Mutating a minibinder against a DUF4157 domain-containing protein

The target is a DUF4157 domain-containing protein from Bacteroidota.

Target sequence: MRFKGFLLNIPSLWVDGMALFPFILSRRKTPSRYFLNHERIHLKQQLELGLVIFYVWYFVEYLIRLAQYRKHYLAYLHISFEKEAYTHERDLGYLRKRRFCAWWKYL

Starting binder: QNYPPHESGSPYYNPELARAYDERSNELYKEVKKRVKKLGLSESEIKKKAKQAYKDEYEEKGYKPISEKDLNNLANEVVMELEEEKEEAQ

All structures and binding changes here are computed predictions, not laboratory measurements.

Q: With the starting binder as the reference, what does L74P+E84K do in helix 3?

A: The modelled interaction gets far weaker. Binder Leu74 only grazes the target, but Glu84 forms salt bridges with target Arg2 and Lys4, and the mutant cannot be placed reliably. Lysine may repel those residues, or proline may disrupt the helix.

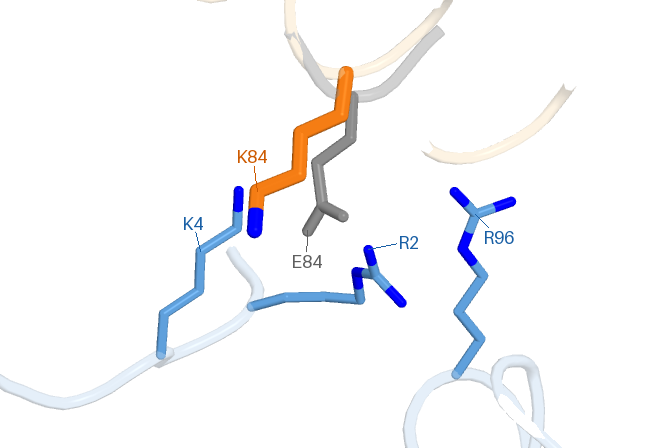
E84K overlaid on the reference pose, with the old side chain gray, the new one orange and target Arg2, Lys4 and Arg96 blue. The close-ups each come from a single predicted structure, whose polar contacts are dashed; the text follows the consensus of the predictions, so the two can differ.

Q: What about L74F+E84S, at the same positions?

A: This pair is predicted to be neutral. Binder Phe74 and Ser84 only brush the target, and the salt bridges at 84 disappear. The binder shifts, bringing its Asn26 against target Arg33 and its Met80 against target Arg96, which may compensate.

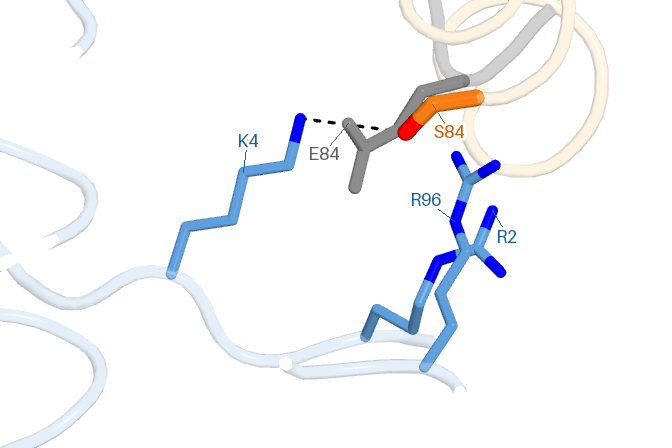
E84S near target Arg2, Lys4 and Arg96.

Q: How does D22N+E23P fare in helix 1?

A: It comes out far behind in the prediction, with no dependable placement. Asparagine removes the charge that pairs binder Asp22 with target Arg90. Binder Glu23 has no stable contact to lose, but proline could distort its helix, so either mutation may be responsible.

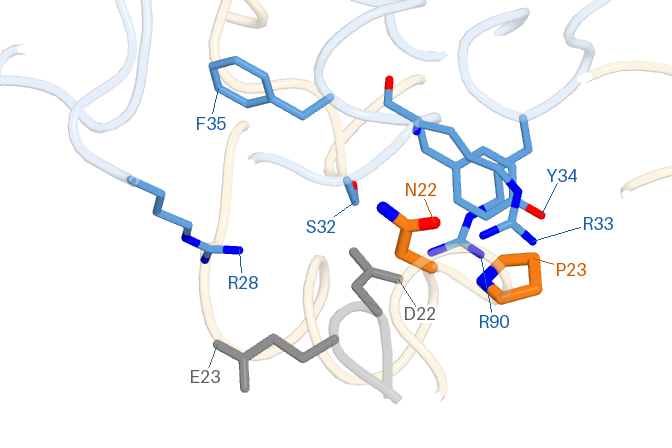
D22N+E23P overlaid on the reference pose, near target Arg28, Arg33 and Arg90.

Q: And the chemically milder D22Q+E84D?

A: This design is far less likely to bind, by the model, and its position is uncertain. Glutamine cannot reproduce the salt bridge from binder Asp22 to target Arg90. Aspartate at 84 keeps its charge but has less reach toward target Arg2 and Lys4.

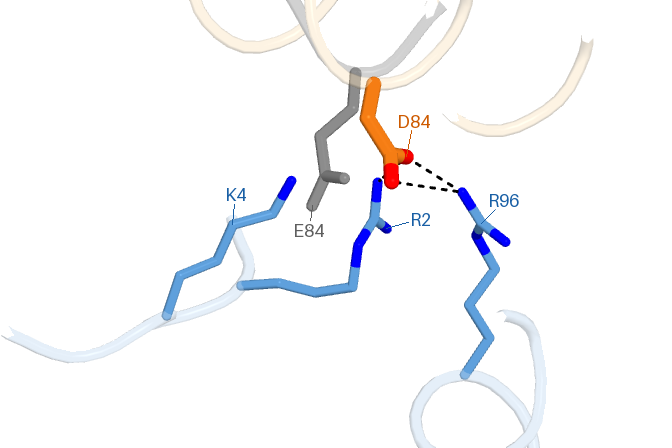
E84D beside target Arg2, Lys4 and Arg96.

Q: What follows from M80K+E84L in helix 3?

A: The pair is computed to be highly unfavorable, and no convincing complex emerges. Binder Met80 rests on Leu92 and Gly93 in a target loop, where a charged lysine plausibly fits poorly. Leucine also removes the salt bridges at 84, and this design cannot separate the two effects.

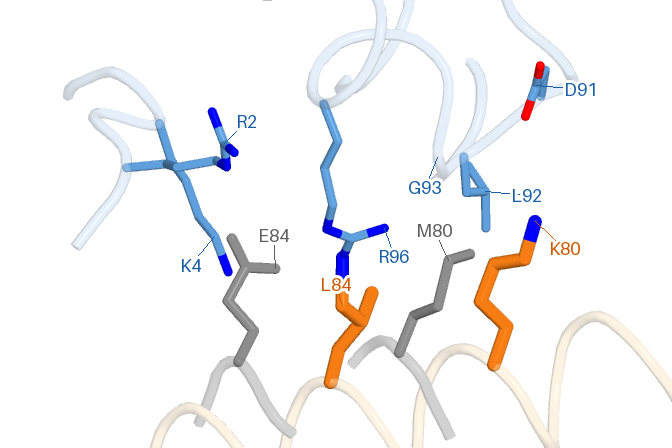
M80K+E84L with target Arg2, Lys4, Leu92 and Gly93.

Q: Back in helix 1, what does R19W+Y29D do?

A: It is predicted to be strongly deleterious, leaving the binder's placement unresolved. In the reference, binder Arg19 lies against target Arg28 despite their like charges, and binder Tyr29 against target Arg33. Aspartate may not replace the ring's broad surface, or tryptophan may be too bulky.

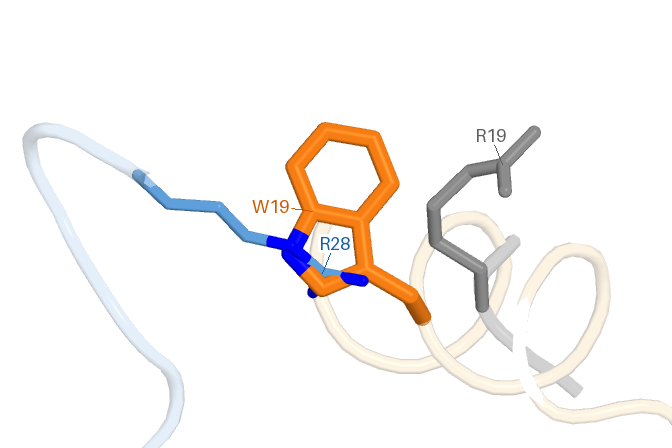
R19W overlaid on the reference pose beside target Arg28.

Q: Where does Y29H+E77L land?

A: Far behind in the prediction, without a reliable pose. Binder Glu77, in helix 3, makes a salt bridge to target Arg33, hydrogen-bonds to target Tyr34 and touches target Leu92. Leucine cannot make those polar bonds, while histidine at 29 offers target Arg33 a smaller ring.

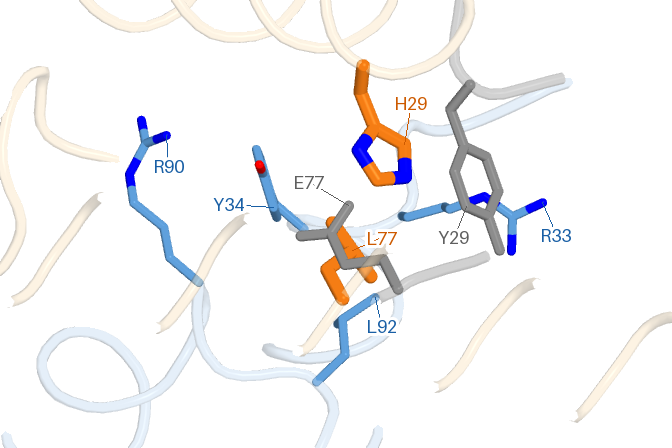
Y29H+E77L among target Arg33, Tyr34, Arg90 and Leu92.

Q: What happens with E77L alone?

A: The modelled interaction again gets far weaker, with no trustworthy placement. Replacing binder Glu77 is therefore enough on its own, probably because target Arg33 and Tyr34 lose their carboxylate partner. The effect of Y29H remains unknown.

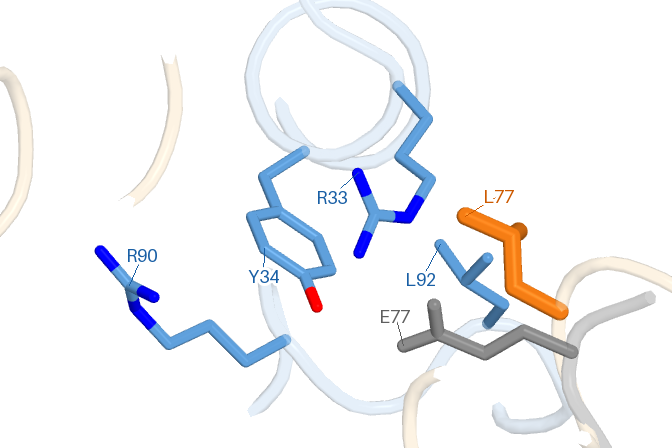
E77L overlaid on the reference pose, near target Arg33, Tyr34 and Leu92.

Q: How does Y29F+E88D compare?

A: It is predicted to be beneficial and becomes the reference. Binder Phe29 still lies against target Arg33, so the tyrosine hydroxyl seems dispensable. Near the end of helix 3, binder Glu88 only skimmed target Lys4, whereas Asp88 meets target Met1. Binder Glu84 also gains contact with target Arg96. Neither mutation can be credited separately.

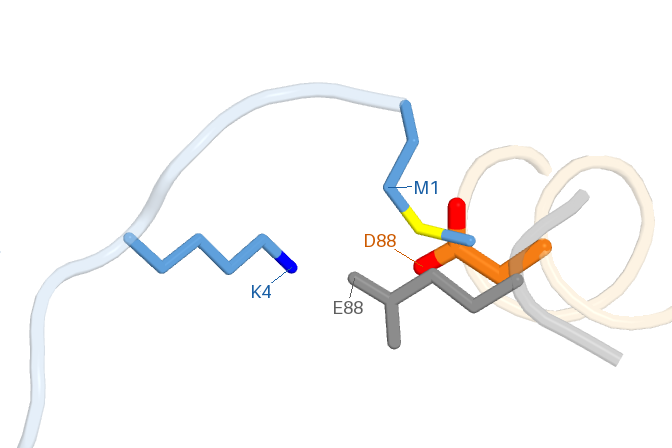
E88D with target Met1 and Lys4.

Q: What does adding H6E+N73K do?

A: The modelled interaction gets stronger, and both mutations carry forward. Binder loop position 6 has no lasting contact before or after. In helix 3, Lys73 replaces an unengaged asparagine and hydrogen-bonds to target Tyr34 and the backbone of target Arg90, which binder Tyr21 now touches too. Lysine's reach may explain the gain, though it is not tested alone.

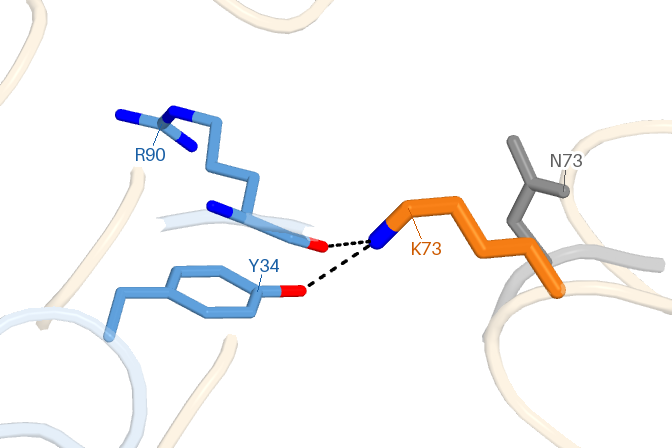
N73K beside target Tyr34 and Arg90.

Q: What is the effect of N26E+E77F?

A: The model finds binding far less likely and settles on no clear arrangement. Binder Asn26, in helix 1, touches target Ser32 and hydrogen-bonds to target Arg33, including its backbone. Glutamate lacks asparagine's donor group, and phenylalanine at 77 removes the polar bonds to target Arg33 and Tyr34. Both losses could matter.

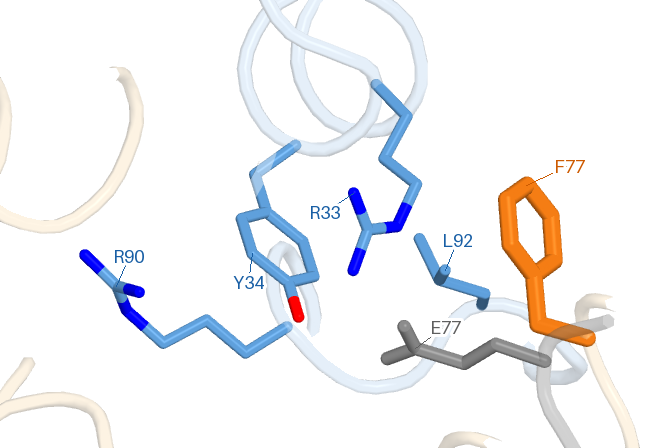
E77F among target Arg33, Tyr34, Arg90 and Leu92.

Q: What does E84L do by itself on this reference?

A: It comes out ahead in the prediction and is kept. Binder Glu84 had salt bridges to target Lys4 and Arg96, while Leu84 leans on target Arg2. Binder Glu81 and Asp88 now pair with that arginine, and binder Glu87 with target Arg96, although binder Tyr21 and Lys73 lose contacts with target Arg90. Leucine may suit arginine's hydrocarbon stem while neighboring acids satisfy its charge. This also casts suspicion on M80K in the earlier pair, though the background differs.

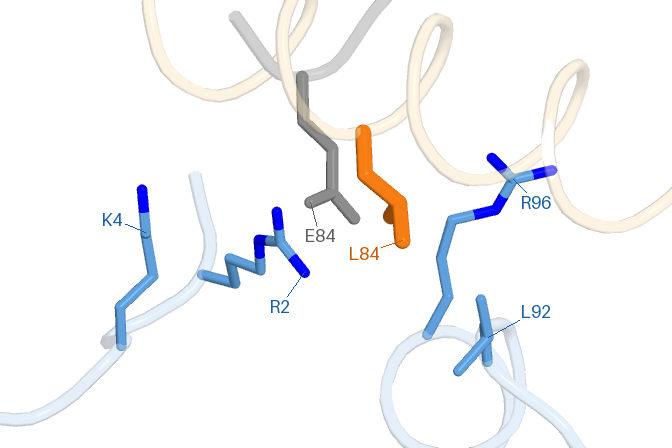
E84L near target Arg2, Lys4, Leu92 and Arg96.

Q: How does R19L+M80Q fare?

A: It is computed to be very unfavorable. Binder Leu19 still touches target Arg28, but Gln80 trades methionine's packing against target Leu92, Gly93 and Arg96 for a hydrogen bond to target Asp91. The binder moves, and its Asp22 and Glu23 lose salt bridges to target Arg90 and Arg28, respectively. The new bond apparently cannot repay these losses.

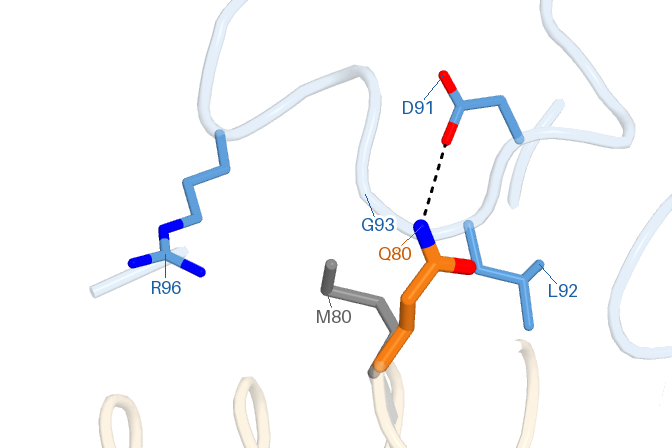
M80Q with target Asp91, Leu92, Gly93 and Arg96.

Q: And D88S?

A: The modelled interaction gets weaker. Binder Asp88 loses its salt bridge to target Arg2, and serine instead hydrogen-bonds to the backbone of target Lys4. In the shifted complex, binder Glu81 switches from target Arg2 to Arg40, and binder Glu87 parts from target Arg96. The acid at 88 seems to help hold this network in place.

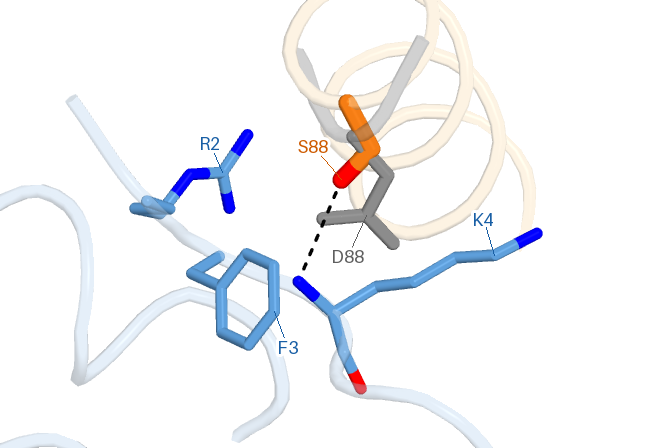
D88S near target Arg2, Phe3 and Lys4, with the old binder overlaid on the new pose.

Q: What does M80I change?

A: It is predicted to be neutral, so the reference stays. Binder Ile80 keeps methionine's contact with target Leu92 but not those with Gly93 and Arg96. Nonpolar contact with that leucine may be what matters most here.

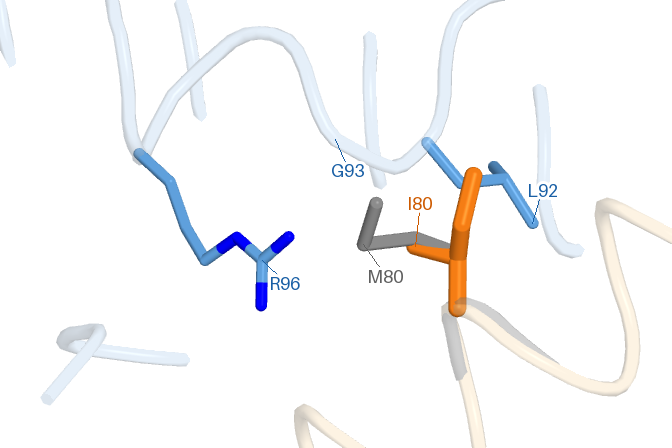
M80I beside target Leu92, Gly93 and Arg96.

Q: What about S8F, in a binder loop?

A: It comes out about level in the prediction and is not kept. Binder Ser8 touches target Tyr86 and hydrogen-bonds to target Glu89, whereas Phe8 sits against target Leu77 and Tyr86. Added nonpolar contact may roughly offset the lost bond.

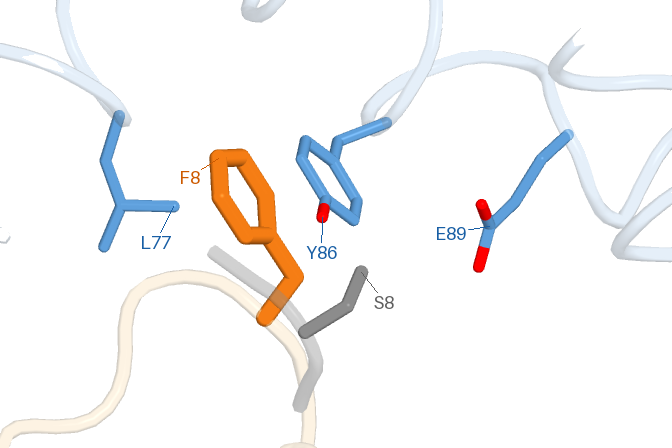
S8F with target Leu77, Tyr86 and Glu89.

Q: Where does S8G+M80E land?

A: It is predicted to be strongly deleterious. Binder Gly8 loses serine's contacts, and the binder repositions. Its Glu80 still touches target Leu92 and Gly93 and pairs with target Arg96, but binder Glu83 loses its own bridge to that arginine. The cost may come from a charge beside leucine, the disengaged loop position, or both.

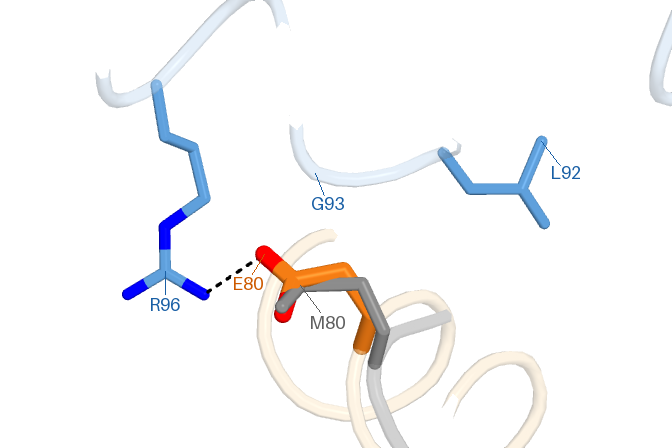
M80E near target Leu92, Gly93 and Arg96.

Q: What happens with R19K+M80K?

A: Binding is far less likely, by the model, which cannot place this design reliably. Lysine preserves the charge of binder Arg19, the neighbor of target Arg28. At 80 it introduces a positive charge where methionine met target Leu92 and Arg96, the likelier problem, although the mutation is not isolated.

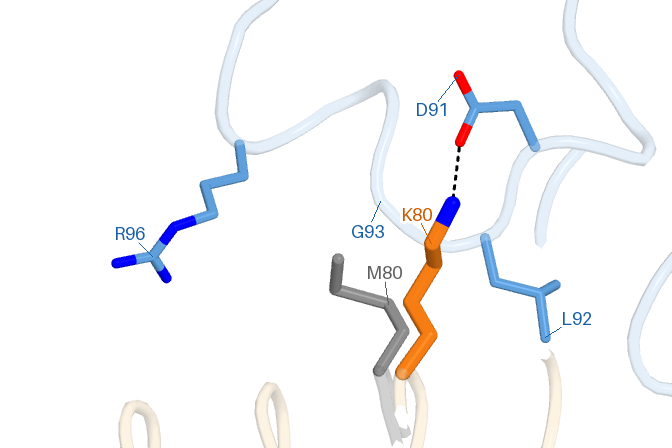
M80K beside target Asp91, Leu92, Gly93 and Arg96.

The best design overall carries H6E+Y29F+N73K+E84L+E88D. It comes out far ahead of the start in the prediction, with a confidently modelled interface.

Its sequence: QNYPPEESGSPYYNPELARAYDERSNELFKEVKKRVKKLGLSESEIKKKAKQAYKDEYEEKGYKPISEKDLNKLANEVVMELELEKEDAQ

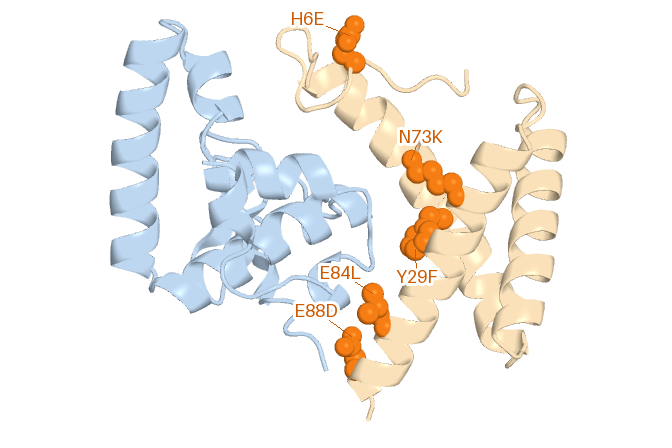
The final complex, with the target pale blue, the binder pale orange and side chains that differ from the start as orange spheres.

The predictions favor a binder that meets this target's arginines with acids and adjacent nonpolar surfaces. Binder Glu77 has the clearest support, bonding to target Arg33 and Tyr34. Helix 1 surrounds the same arginine with polar Ser25 and Asn26 and aromatic Phe29, while its Asp22 and Glu23 pair with target Arg90 and Arg28.

Along helix 3, the predictions favor methionine or isoleucine at 80 against target Leu92, and leucine at 84 against target Arg2. Acids at binder positions 81 and 88 engage target Arg2, and those at 83 and 87 engage target Arg96. Binder position 8 accepts serine or phenylalanine. Binder Glu6 and Lys73 arrive together with a gain, but neither is a steady contact in the final model.

The predictions argue against a hydrophobic residue at 77 and against trading the acid at 88 for serine. With less certainty, because the evidence comes from paired mutations, they also disfavor polar or charged side chains at 80, neutralizing Asp22, and prolines within the binder's helices.